The target was the RAMA domain of the DNA methyltransferase CcrM from Brucella abortus biovar 1.

Target sequence: LGKAELTVMTGKRAEPRVAFTSVMEAGLLRPGTVLCDERRRFAAIVRADGTLTANGEAGSIHRIGARVQGFDACNGWTFWHFEENGVLKPIDALRKIIREQMA

Starting nanobody, numbered sequentially along the chain: DVQLVESGGGLVQPGGSLRLSCAASGFTFSNSHMGWFRQAPGKEREFIGAILSRGGSTFYAISEKGRFTISRDNSKNTLYLQMNSLRPEDTAVYYCAKMKNIGRLDTGGFEYWGQGTLVTVSS

Computed backbone of the complex, before any changes:
């Protein structure tokens, strides 16, 4: 709650930070789920500890998103997608559900 | 020696169904993520979908829209592709492949390949 509370106190740009593990604890993504990018060029497996695995490496949604693309940085919330009813959606949609619960 | 041998291809009418098999040897099949690709004449090899190790979840290219189902039988070291509602544009050579590691979903993400089995959808 510390960083989320501080974020709320500092203004509009500072929406509450939501750890990826919170999405998993809410049951919105399960360990073993495959995430992909919008164009289905890359995939990663969600681990129980809130990391992703790809190319034999484990790390945050951000680090693994950057690594699969060969970039230094990546916003994993918008890069990684889950499938719902045949439609790919960024995992940021799941974070928004958690933020609504915090409001 | 890793070997992947596809079978079950053949001629089928539009609207028909076909089940492809891929017999695997030379590695611990149950610990491997596996995938199916196809290659139509004059086109590049196209990802169809994958199934995770241990009978895990499946993942499909968007274009398949539920017509194809990937499954595996770890006791028989066999990967399957069930194809329903077949169309002439499904005519292709179908390949099973062993994924290197989850990551890339193009051919570069797969390290061993079968010889392929031809599926022809008539008309």
């Amino acid at each position: 709650l510390g960083k989320a509370e501080l974020t709320v106190m500092t203004g509009k740009r500072a929406e509450p930070r939501v750890a990826f593990t919170s999405v998993m604890e809410a049951g919105l993504l399960r360990p073993g789920t495959v995430l992909c990018d919008e164009r289905r060029r890359f995939a990663a497996i969600v681990r129980a500890d809130g990391t992703l695995t790809a190319n034999g490496e484990a790390g945050s949604i951000h680090r693994i998103g950057a690594r699969v693309q060969g970039f230094d940085a990546c916003n994993g919330w918008t890069f990684w997608h889950f499938e719902e009813n045949g439609v790919l959606k960024p995992i940021d949609a799941l974070r928004k559900i958690i933020r609504e619960q915090m409001a | 020696d890793v070997q992947l041998v596809e079978s079950g291809g053949g001629l089928v009418q539009p609207g028909g169904s076909l089940r492809l098999s891929c017999a695997a040897s030379g590695f611990t099949f149950s610990n491997s993520h596996m995938g199916w690709f196809r290659q139509a004449p004059g086109k590049e090899r196209e990802f169809i979908g994958a199934i995770l190790s241990r009978g895990g979840s499946t993942f499909y290219a968007i274009s398949e829209k539920g017509r194809f189902t990937i499954s595996r039988d770890n006791s028989k070291n066999t990967l399957y592709l069930q194809m329903n509602s077949l169309r002439p544009e499904d005519t292709a050579v179908y390949y099973c492949a062993k994924m290197k590691n989850i990551g890339r979903l193009d051919t570069g993400g797969f390290e061993y390949w079968g010889q392929g089995t031809l599926v022809t959808v008539s008309s």

All structures and binding changes here were predicted by computer rather than measured.

The first variant, G103M in the binder's CDR3, was computed to be strongly unfavorable. The glycine had formed a backbone-to-backbone hydrogen bond with A43, on a strand of the target, and with methionine there the binder could not be placed reliably. Such pairing brings two main chains close together, so a side chain probably either lacked room or disturbed the loop's shape. The starting nanobody remained the template, the design on which the next swap was made.

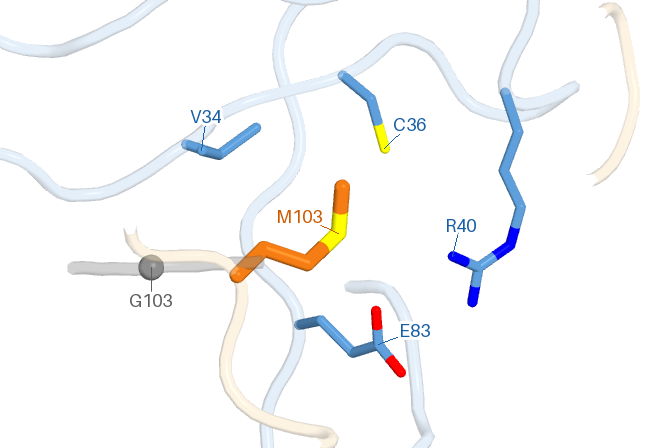
G103M, with the old binder overlaid on the new pose, the old side chain in gray, the new one in orange, and target V34, C36, R40 and E83 in blue. Dashes in these pictures mark polar contacts in a single prediction; only those that persist from model to model count as bonds in the text.

L105F, also in CDR3, came out as unfavorable in the computation. Leucine had rested against target R41, F42 and A43 while its backbone bonded to that of R41. Phenylalanine kept the bond but lost F42, and binder L52 and I102 lost touch with target I45 and A44, respectively. The rigid ring may have fitted poorly enough to shift its neighbors.

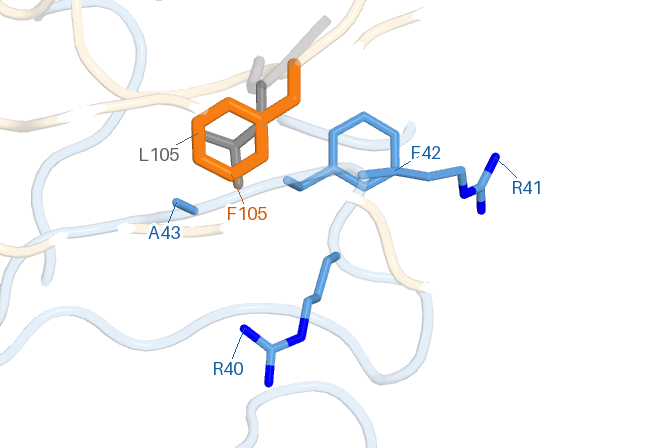
L105F with target R40, R41, F42 and A43.

Shortening a CDR3 side chain with I102V was computed to be unfavorable. Like isoleucine, valine lay against target A43, A44 and I45 and paired with the backbone of N55. Binder N101 even gained a contact with target G56, and binder R104 a backbone hydrogen bond to N55. These contacts did not explain the decline, though the smaller side chain may have buried less nonpolar surface.

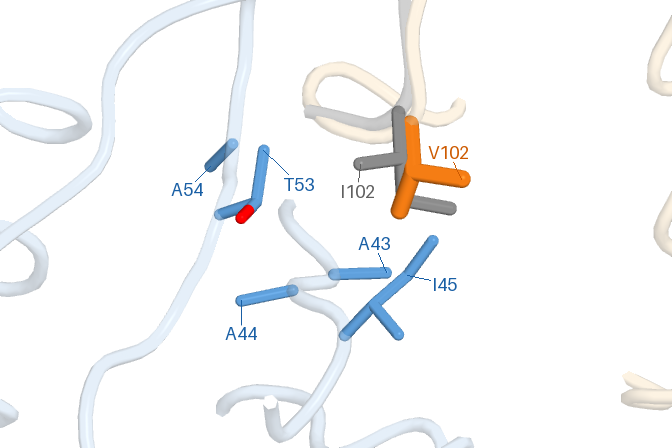
I102V beside target A43, A44, I45, T53 and A54.

At the same position, I102E was computed to be highly unfavorable. Where isoleucine had covered the target's A43 to I45 stretch, glutamate gave no trustworthy model of the complex. Burying a charge against alanines and an isoleucine is costly, which was the likely problem.

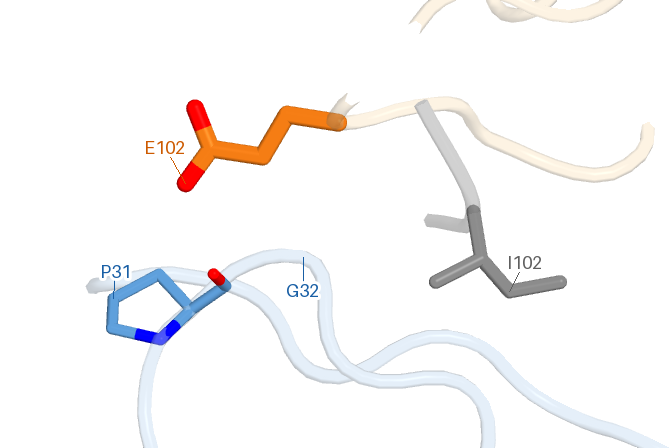
I102E, with the old binder overlaid on the new pose and target P31 and G32 drawn.

The CDR2 swap F59Y had a large unfavorable effect on computed binding. Phenylalanine had leaned on target V34, whereas tyrosine touched C36 and hydrogen-bonded to R40. In CDR3, N101 gained target G56 and I102 lost target A44. Satisfying the hydroxyl may have drawn the ring into a poorer position, and the new hydrogen bond brought no net benefit.

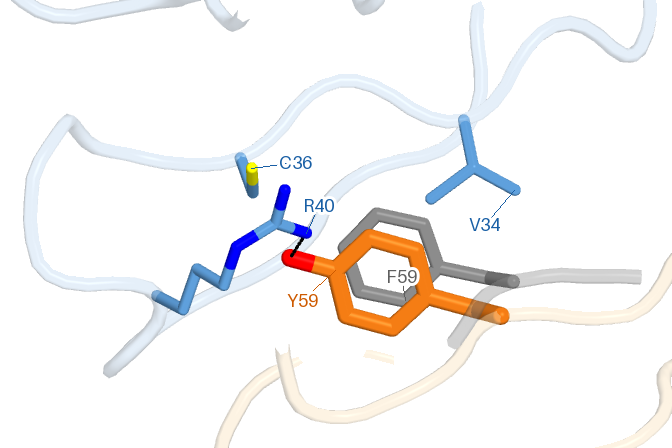
F59Y with target V34, C36 and R40.

L105M in CDR3 was computed to be slightly favorable, and this variant became the template. Methionine retained leucine's backbone bond to target R41 and its contacts with R41 and A43, though not F42. Binder framework residue I62 reached target R39, while binder L52 lost target I45 and binder F59 lost target V34. This mixed exchange did not clearly account for the gain, but a flexible, unbranched chain may have settled more easily where the target's loop joins its strand.

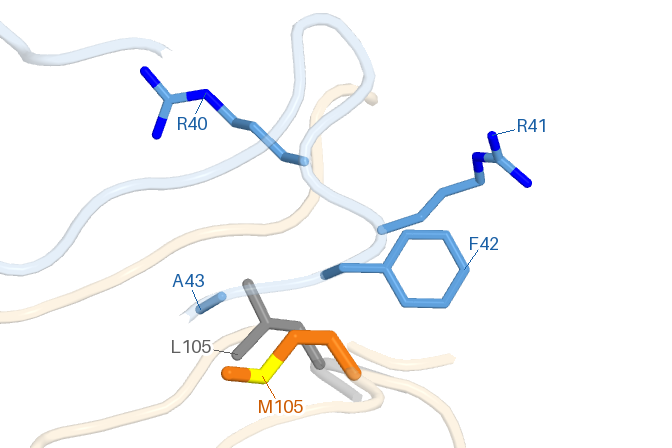
L105M alongside target R40, R41, F42 and A43.

On that template, G103Y was computed to be very unfavorable. The glycine's backbone bond to target A43 gave way to an uncertain binding arrangement. As with methionine, the added side chain seemed incompatible with the close approach of CDR3 to the strand.

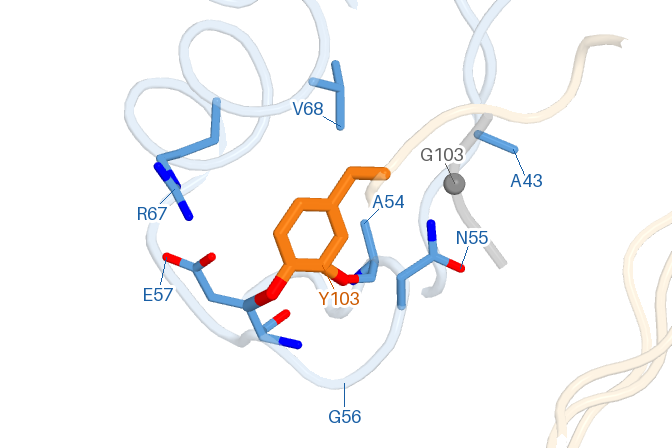
G103Y with target A43, A54, N55, G56, E57, R67 and V68.

For L52Y in CDR2, the computed result was strongly unfavorable. Leucine had made a nonpolar contact with target V34, but the tyrosine variant had no dependable docked position. A long ring with a polar tip was perhaps more than this spot could accommodate.

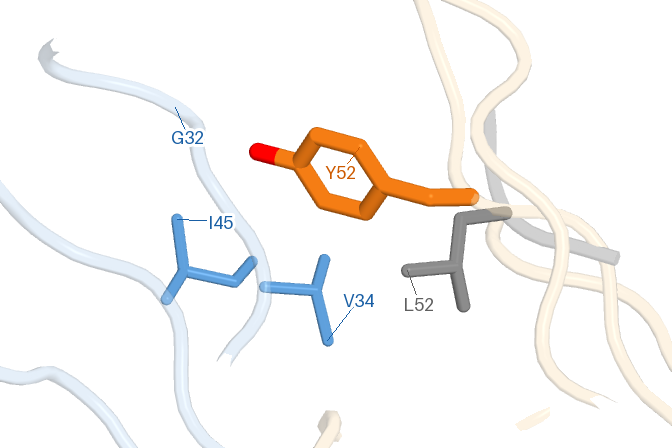
L52Y with target G32, V34 and I45.

The CDR3 swap N101H was computed to be favorable and joined L105M in the template. Asparagine had touched only target N55, while histidine lay against both N55 and G56. Binder L52 also regained target I45. Glycine leaves its backbone exposed, so the flat imidazole ring may have found a good resting surface on this target loop.

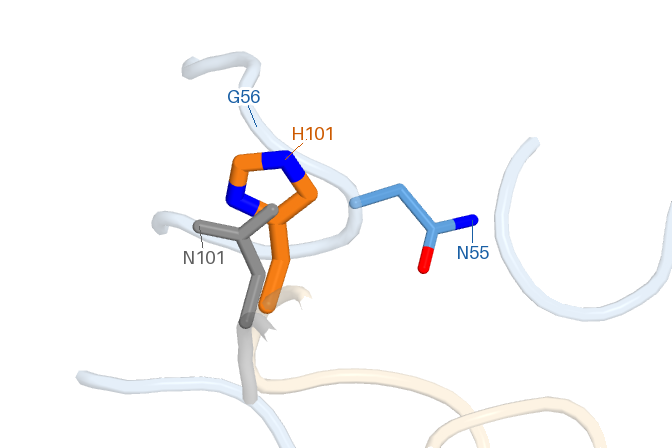
N101H beside target N55 and G56.

Further along CDR3, R104Y was computed to be unfavorable by a wide margin. Arginine had contacted target F42. Tyrosine kept that contact, added N55 and the helix residue V68, and made a backbone hydrogen bond to N55. Binder F59 also regained target V34, and binder Y60 formed a backbone bond to target R40. However, binder R54 came close to target R47. That pairing of positive charges, or the loss of arginine's flexibility, may have outweighed the extra contacts.

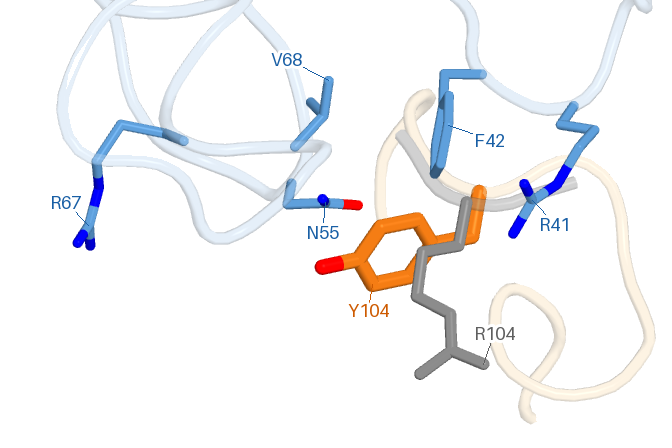
R104Y with target R41, F42, N55, R67 and V68.

Restoring the original leucine with M105L was computed to be unfavorable. In this background, both residues touched target R41, F42 and A43 and bonded to the R41 backbone, so the differences lay elsewhere. Binder F59 traded target C36 and R40 for V34, binder Y60 gained a backbone bond to R40, and binder K65 moved near that same arginine. Leucine may have tilted the nanobody into a position with more charge repulsion.

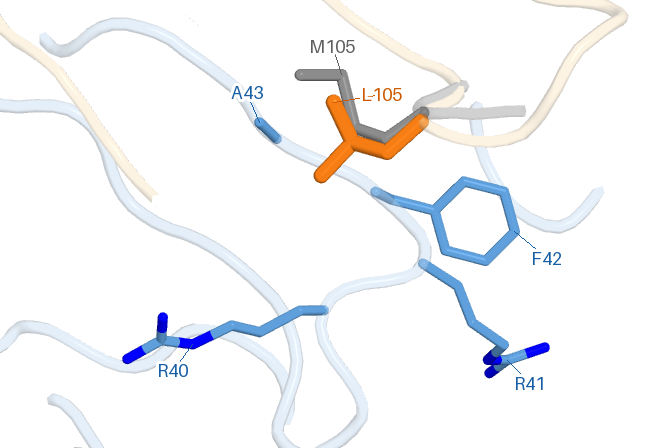
M105L with target R40, R41, F42 and A43.

In CDR1, H33F gave a slightly favorable computed change and was carried forward with L105M and N101H. Histidine had only grazed target I45, whereas phenylalanine sat against it, and binder L52 gave up its own contact there. A nonpolar ring was plausibly a better partner than a polar one for this strand isoleucine.

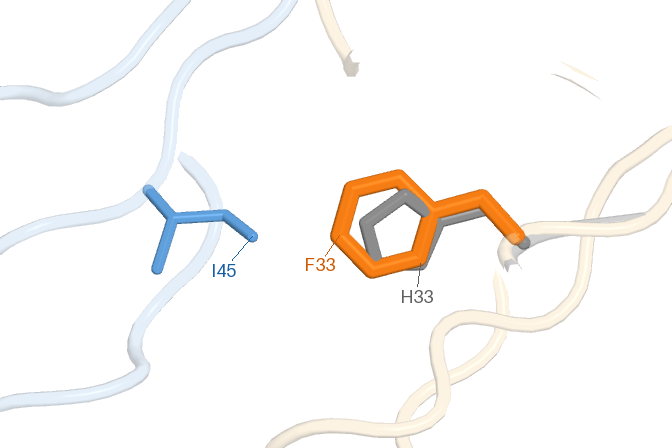
H33F next to target I45.

M105L, now made on the template containing F33, was again computed to be unfavorable. Leucine preserved methionine's contacts with target R41, F42 and A43. Binder L52 regained target I45 and binder A61 made a backbone bond to target R40, but binder F59, I62 and I102 lost target A43, R39 and A54, respectively. Binder K65 once more approached target R40, supporting the idea that residue 105 influenced how the rest of the nanobody sat.

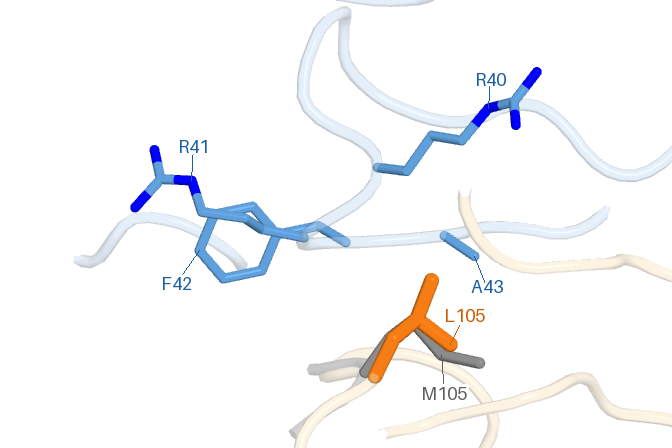
M105L in this variant, with target R40, R41, F42 and A43.

The CDR3 variant I102L was computed to be strongly unfavorable. Leucine kept target A43, A44 and I45 and the backbone bond with N55, but touched V34 in place of A54. Binder R104 left target F42 and gained a backbone bond to N55. Since leucine and isoleucine have the same size and similar hydrophobicity, shape probably mattered. Valine, which shares isoleucine's branch next to the backbone, had been the milder loss.

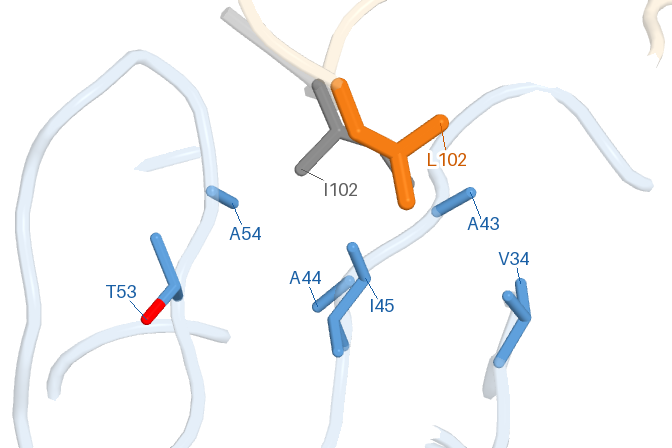
I102L among target V34, A43, A44, I45, T53 and A54.

With G103D, the computed effect was heavily unfavorable. The template's glycine paired with the backbone of target A43, while the aspartate variant yielded no credible complex. Aspartate is fairly small, which suggested that even modest bulk was a problem here, although its charge could also have contributed.

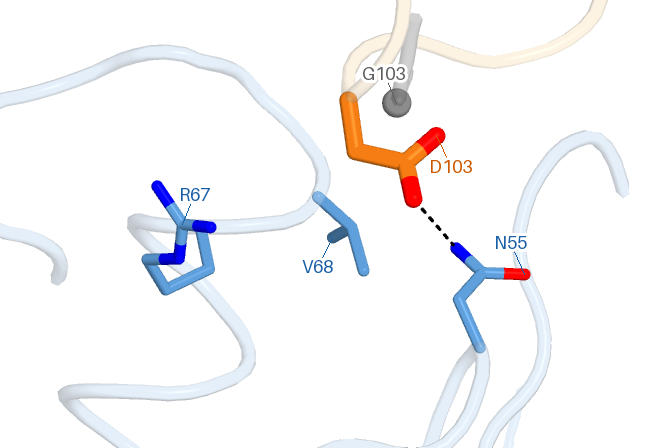
G103D, with the old binder overlaid on the new pose and target N55, R67 and V68 drawn.

L52I in CDR2 was computed to be roughly neutral, so the template kept leucine. Both side chains contacted target V34, and the only loss was between binder I102 and target A54. Unlike position 102, this site appeared to accept either branching pattern.

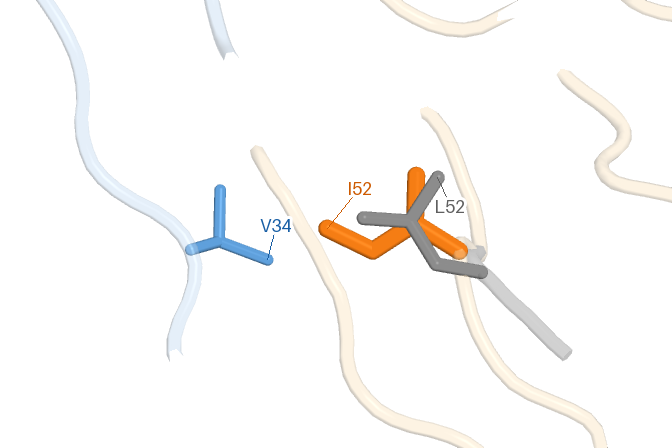
L52I beside target V34.

Placing tryptophan in CDR3 with G103W was computed to be very unfavorable. In place of glycine's backbone pairing with target A43, the prediction offered no reliable binding geometry. This matched the other swaps at 103 and pointed to a need for glycine's small size or backbone freedom.

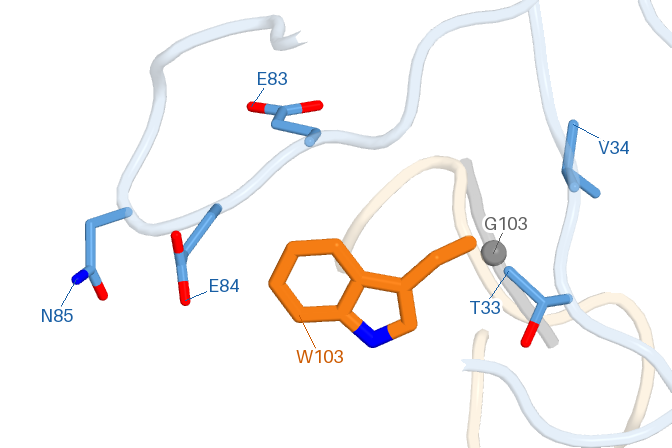
G103W with target T33, V34, E83, E84 and N85.

The best design carried H33F, N101H and L105M, and its binding was computed to be far more favorable than that of the starting nanobody, with a confidently predicted interface.

Final sequence: DVQLVESGGGLVQPGGSLRLSCAASGFTFSNSFMGWFRQAPGKEREFIGAILSRGGSTFYAISEKGRFTISRDNSKNTLYLQMNSLRPEDTAVYYCAKMKHIGRMDTGGFEYWGQGTLVTVSS

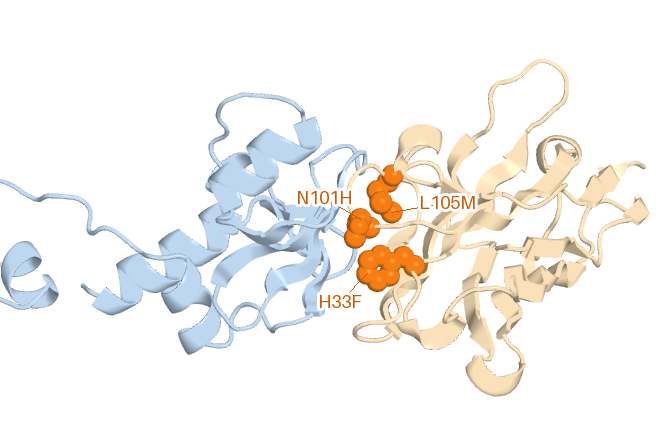
The final complex, with the target in pale blue, the binder in pale orange, and the side chains from H33F, N101H and L105M as orange spheres.

For this target, the predictions favored a CDR3 that ran along the F42 to I45 strand, held by backbone hydrogen bonds from binder I102, G103 and M105 to target N55, A43 and R41, respectively. Among the residues tried, position 103 needed glycine, and 102 needed the size and branching of isoleucine. Histidine suited 101 over the target's N55 and G56, arginine was preferred to tyrosine at 104 beside target F42, and flexible methionine did best at 105.

Around that loop, the predictions favored nonpolar side chains: phenylalanine at binder 33 against target I45, leucine or isoleucine at 52 against target V34, and phenylalanine at 59 against target C36, R40 and A43. Binder I62 also touched target R39 and R40 but was never varied. The things to avoid were a side chain at 103, negative charge or altered shape at 102, tyrosine at 52, 59 or 104, phenylalanine at 105, and possibly any shift that brought the binder's positive charges near the target's arginines. Extra contacts or hydrogen bonds alone were a poor guide to predicted binding.